Interviewer: The target is dihydrofolate reductase from Desulfuromonadales: MLISIIVAMAQNRVIGRDGDMPWHLPADLQRFKQITMGQTLLMGRKTYQSIGRPLPGRKTIILSRNPGFSVAGCRVVSTLVEGISACQTEQLFICGGEEVFRQALQLAEKIYLTELLQEVEGDTFFPQLPTGHFHASHSEELVDNDQPCRYSILEKITTRA

The starting binder is this nanobody: QVQLQESGGGLVQAGGSLRLSCAASGTIRRISRMGWYRQAPGKEREFVATIRRSGSTKYADSVKGRFTISRDNAKNTVYLQMNSLKPEDTAVYYCAVTLGIYDNTEYWGQGTQVTVSS

How does it sit on the enzyme?

Designer: Structures and outcomes here are all computed, with a model's appraisal of the interface standing in for measurement. Numbering runs sequentially along each chain, without an antibody scheme.

All three binding loops take part. In CDR1, Arg29, Arg30, Ser32 and Arg33 meet target Gln49, Gly19, Asp20 and His24, respectively. CDR2 lies along the target loop around Asp20 and Pro22, with binder Lys58 reaching to target Asp146. In CDR3, Ile101 makes a backbone hydrogen bond with target Ser50, Tyr102 sits among hydrophobic side chains, and Asp103 forms a salt bridge with target Arg53. This design is the reference until a mutant outranks it and takes its place.

Interviewer: What does serine 54 to methionine do?

Designer: The mutant ranks lower. Ser54, in CDR2, rests against target Arg17 and Pro22, and its backbone hydrogen-bonds to target Asp20. With methionine, the model cannot place the binder reliably. A long side chain may crowd that loop, though this is an inference.

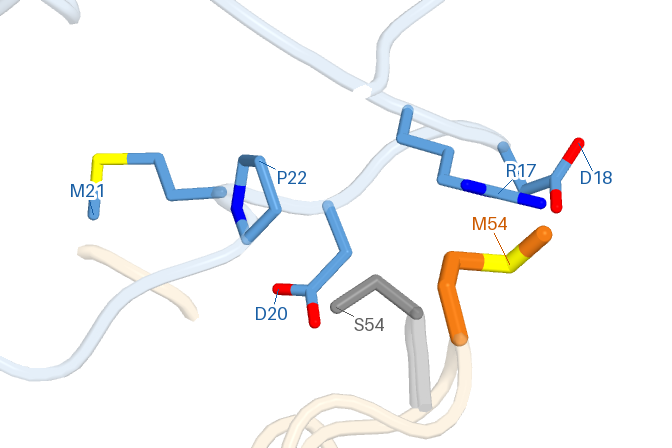
Serine 54 to methionine, overlaid on the earlier pose, with the old side chain gray, the new one orange, and target residues including Arg17, Asp20 and Pro22 blue. Only one of the repeated predictions is pictured each time, with dashes for its possible hydrogen bonds; the discussion ignores those that don't recur across predictions.

Interviewer: And tyrosine 102 to glycine?

Designer: The predicted effect is negative. The tyrosine nestles among target Met21, Leu29, Phe32 and Ile51, and the mutant has no dependable placement. Glycine has no side chain, so it presumably leaves that hydrophobic pocket empty.

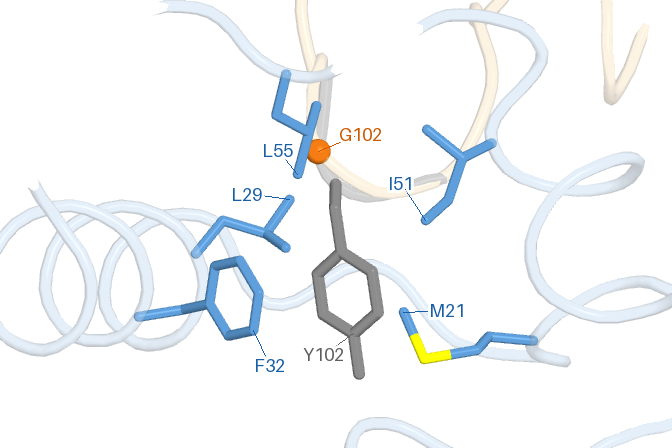
Tyrosine 102 to glycine, with target Met21, Leu29, Phe32 and Ile51.

Interviewer: What about arginine 29 to glutamine, in CDR1?

Designer: It ranks about level, so the reference stays. Arg29 leans on target Gln49, whereas glutamine only grazes target Gly52. Binder Arg33 also gains a hydrogen bond to target His24. Either these changes offset each other or Arg29 contributes little in this arrangement.

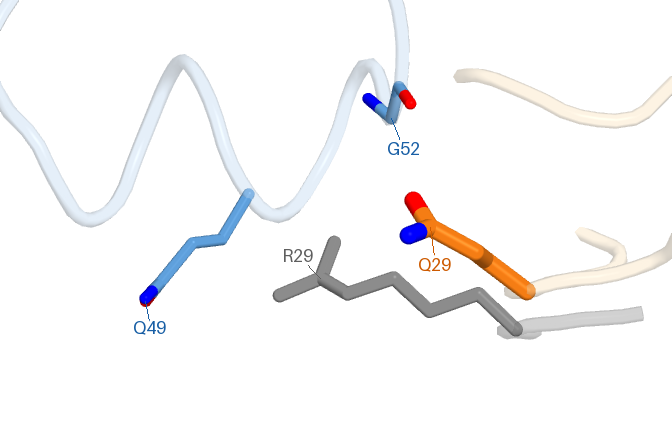
Arginine 29 to glutamine, with target Gln49 and Gly52.

Interviewer: How does glycine 100 to methionine fare?

Designer: It is less likely to bind, by the model. Gly100, in CDR3, just brushes target Ser50 and Ile51. The mutant's position is uncertain, so there are no new contacts to read. There may be too little room for methionine, or the loop may need glycine's backbone freedom.

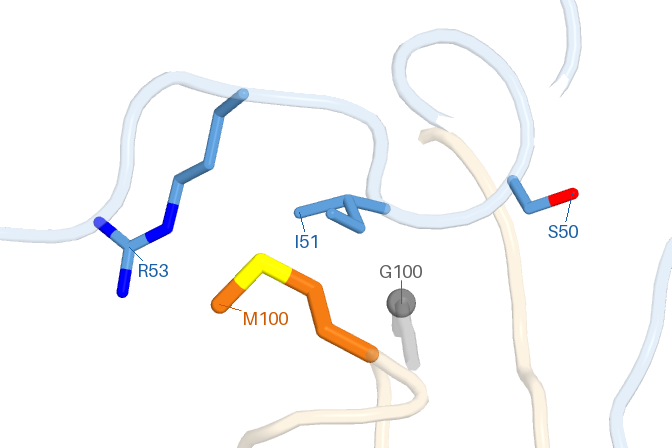
Glycine 100 to methionine, with target Ser50, Ile51 and Arg53.

Interviewer: What happens with serine 56 to glycine?

Designer: The predicted effect is neutral, and serine stays. In CDR2 it touches target Pro22 and hydrogen-bonds to that residue's backbone, while glycine makes no lasting contact. That bond seems to be worth little, perhaps because water can replace it.

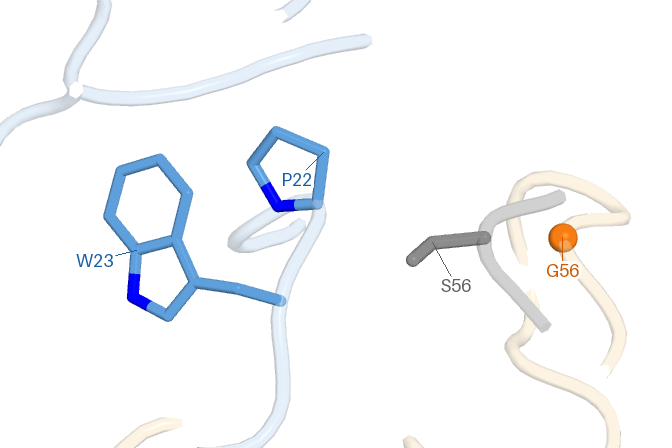
Serine 56 to glycine, with target Pro22 and Trp23.

Interviewer: And tyrosine 102 to glutamine?

Designer: This mutant ranks lower. Where tyrosine contacts target Met21, Leu29, Phe32 and Ile51, glutamine yields no trustworthy arrangement of the complex. A flexible polar amide is probably a poor substitute for an aromatic ring in such nonpolar surroundings.

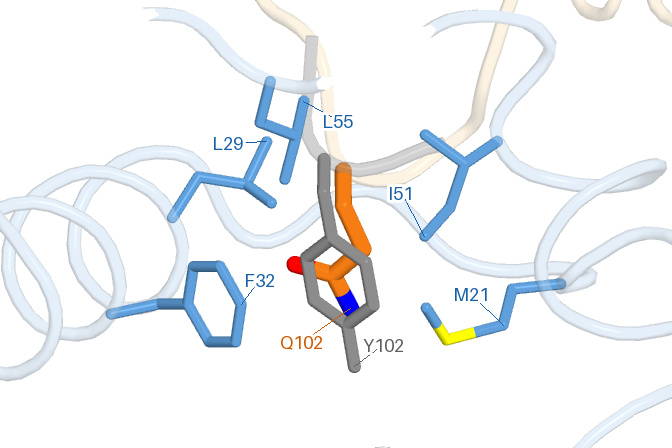
Tyrosine 102 to glutamine, with target Met21, Leu29, Phe32 and Ile51.

Interviewer: What does arginine 33 to leucine do?

Designer: It ranks higher and becomes the reference. Both side chains lie against target His24 from CDR1, but leucine may cover the ring without the cost of partly burying a charge. Elsewhere, binder Arg52 gains contact with target Pro22, and binder Asp103 with target Leu55. Binder Arg53 stops resting on target Asp20, and target Pro22 loses its contact with Ser54 and its hydrogen bond from Ser56, so the benefit may involve a wider adjustment.

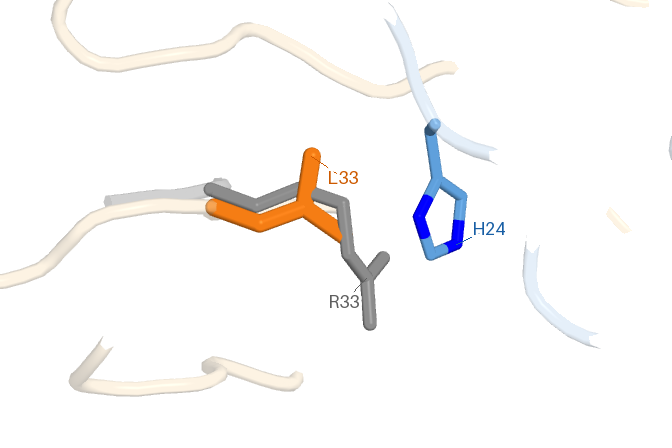
Arginine 33 to leucine, with target His24.

Interviewer: How about arginine 52 to isoleucine?

Designer: The predicted effect is strongly positive, and the reference now carries Leu33 and Ile52. In CDR2, Arg52 lies along target residues Asp20 to Trp23, with a salt bridge to Asp20 and hydrogen bonds to the Met21 and Trp23 backbones. Isoleucine simply fits against Pro22 and Trp23. Binder Arg53 regains its contact with target Asp20, while binder Ser54 loses its hydrogen bond there. Polar bonds must repay the cost of shedding water, so a compact hydrophobic group may suit these rings better.

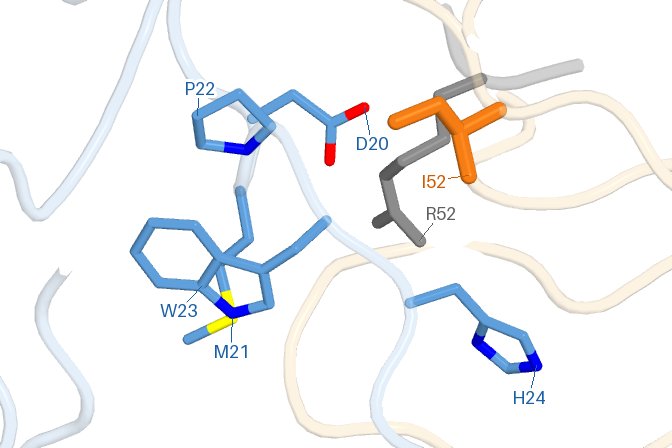
Arginine 52 to isoleucine, with target Asp20, Met21, Pro22 and Trp23.

Interviewer: What comes of lysine 58 to aspartate?

Designer: Binding is less likely, by the model. Lys58 touches target Asn145 and forms a salt bridge with target Asp146. Aspartate hydrogen-bonds to Asn145 but loses the bridge, and binder Tyr102 loses a contact it has in the reference with target Cys95. Reversing the charge near Asp146 is a plausible cause.

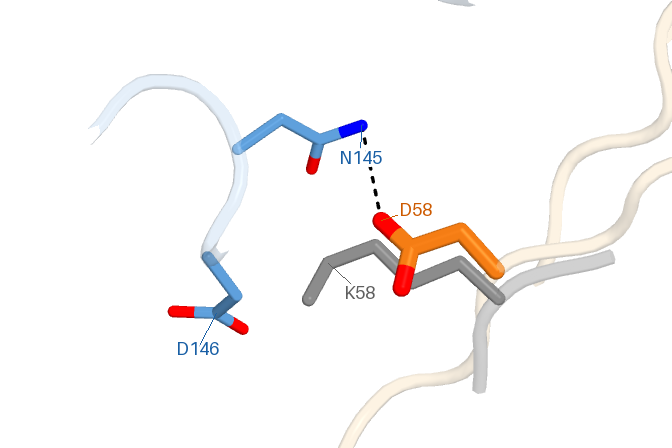
Lysine 58 to aspartate, with target Asn145 and Asp146.

Interviewer: And leucine 33 to phenylalanine?

Designer: It ranks lower, so leucine stays. Both residues sit against target His24, and the contacts do not explain the difference. Since leucine outranks both arginine and phenylalanine, a moderately sized aliphatic group may fit best.

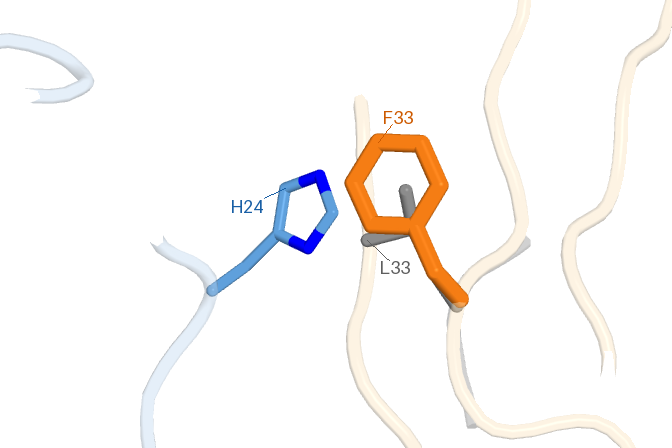
Leucine 33 to phenylalanine, with target His24.

Interviewer: What about glycine 100 to tyrosine?

Designer: The predicted effect is strongly negative. Glycine skims target Ser50 and Ile51, and with tyrosine the model finds no convincing way to seat the binder. As with methionine, crowding or a disturbed CDR3 backbone could be responsible.

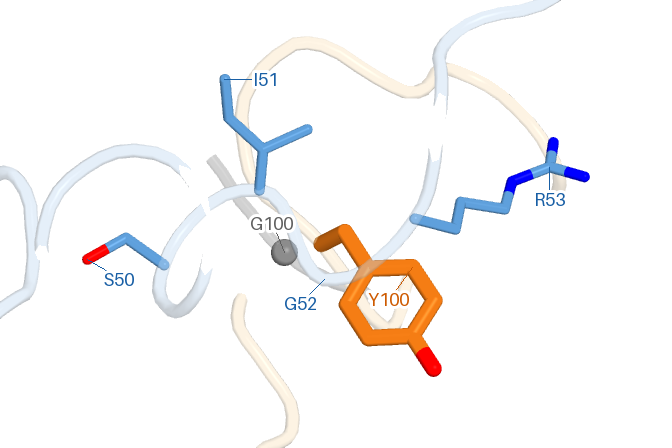
Glycine 100 to tyrosine, with target Ser50, Ile51, Gly52 and Arg53.

Interviewer: How does isoleucine 28 to asparagine fare?

Designer: It ranks far higher, and Asn28 joins the reference. Neither residue holds a contact with the target, but the neighbours in CDR1 change partners. Binder Arg29 gains a hydrogen bond to the backbone of target Ile51 and settles against target Arg53, despite their like charges. Binder Arg30 gives up its hydrogen bond to target Gly19 and its contact with target Ser50. The mutation probably acts indirectly, by changing the loop's preferred shape.

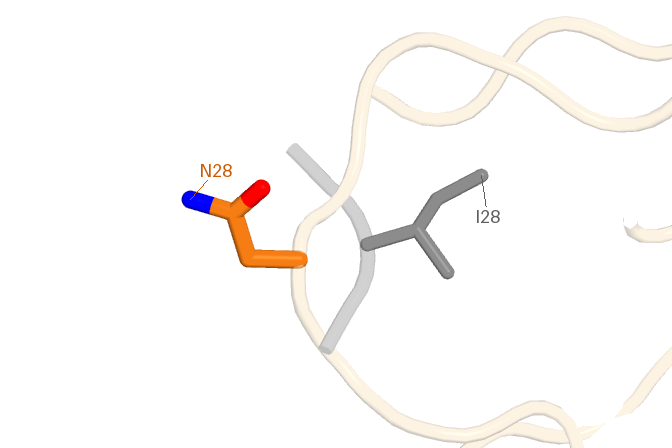
Isoleucine 28 to asparagine, with no target residue near enough to draw.

Interviewer: What does arginine 29 to tryptophan do?

Designer: This mutant is far less likely to bind, by the model. Both side chains contact target Gly52 and Arg53, but the hydrogen bond moves from the backbone of target Ile51 to that of Gly52. Removing the like-charge pairing evidently does not compensate. Glutamine is tolerated here in the starting design, so the trouble may be tryptophan's rigid bulk, or the loss of a bond that arrives with Asn28.

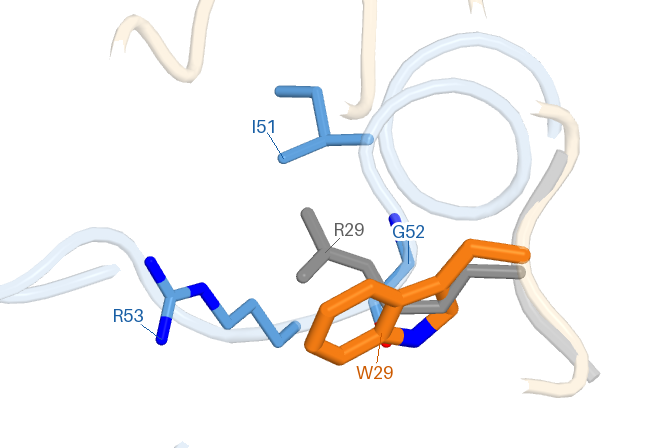
Arginine 29 to tryptophan, with target Ile51, Gly52 and Arg53.

Interviewer: And serine 32 to asparagine?

Designer: The ranking is essentially unchanged, and serine stays. Although Ser32 hydrogen-bonds to target Asp20 in the starting design, it has no persistent target contact in the reference, and neither does asparagine. That may be why this CDR1 position accepts either.

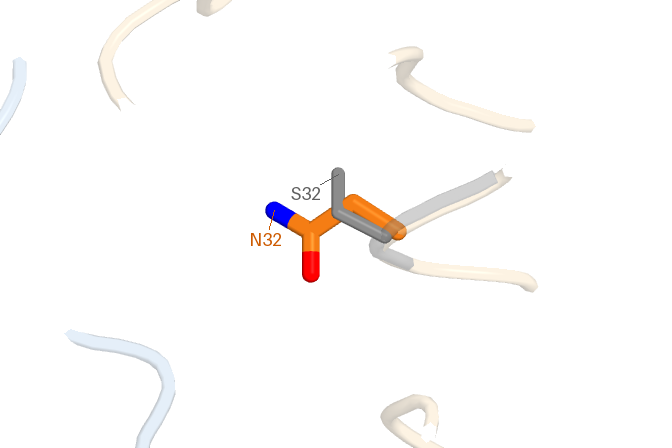
Serine 32 to asparagine, with no target residue near enough to draw.

Interviewer: What happens with tyrosine 102 to tryptophan?

Designer: It ranks far lower. In the reference, Tyr102 fits against target Met21, Phe32, Ile51 and Cys95, and hydrogen-bonds to the Cys95 backbone. Tryptophan touches target Met21, Leu29 and Phe32, but loses Ile51, Cys95 and the hydrogen bond. Together with the glycine and glutamine mutants, this suggests that the pocket prefers a ring of tyrosine's size with a polar tip.

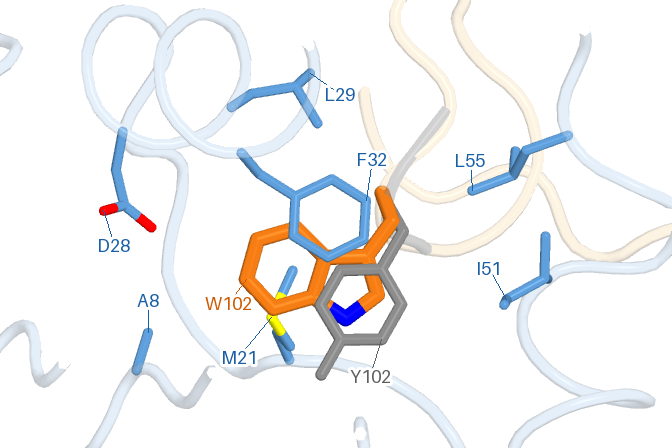
Tyrosine 102 to tryptophan, with target residues including Met21, Leu29, Phe32 and Ile51.

Interviewer: Which design ranks highest overall?

Designer: The one combining arginine 33 to leucine, arginine 52 to isoleucine and isoleucine 28 to asparagine. It ranks far above the start, and its interface is predicted with confidence: QVQLQESGGGLVQAGGSLRLSCAASGTNRRISLMGWYRQAPGKEREFVATIIRSGSTKYADSVKGRFTISRDNAKNTVYLQMNSLKPEDTAVYYCAVTLGIYDNTEYWGQGTQVTVSS

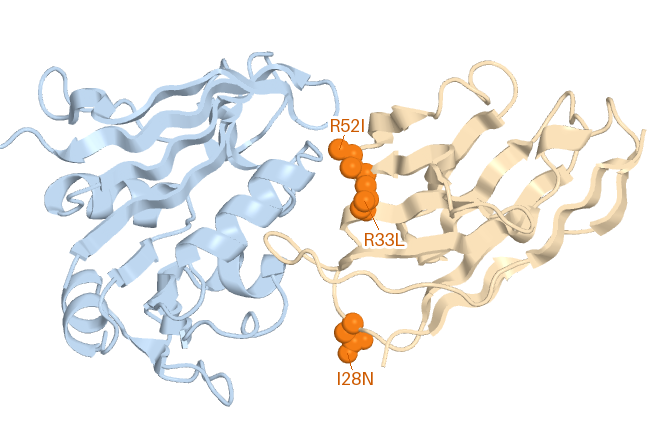
The final complex, with the target pale blue, the binder pale orange and the side chains that differ from the start as orange spheres.

Interviewer: So what does this target want from a binder?

Designer: In CDR3, the predictions favor tyrosine at 102, filling the pocket by target Met21, Phe32 and Ile51 and bonding to Cys95, with glycine at 100. Binder Ile101 keeps its backbone bond to target Ser50, and binder Asp103 and Thr105 engage target Arg53, though no mutant tests those positions.

Against target Pro22, Trp23 and His24, they favor aliphatic side chains, isoleucine at 52 and leucine at 33, over arginine. Positive charge appears better placed at binder Lys58, facing target Asp146, and at the untested binder Arg30 and Arg53, which pair with target Asp20. In CDR1 they favor asparagine at 28, with Arg29 reaching the backbone of target Ile51. Positions 32 and 56 tolerate the small changes tried.

The predictions argue against bulk at 100, methionine at 54, aspartate at 58, phenylalanine at 33, tryptophan at 29, and glycine, glutamine or tryptophan in place of Tyr102.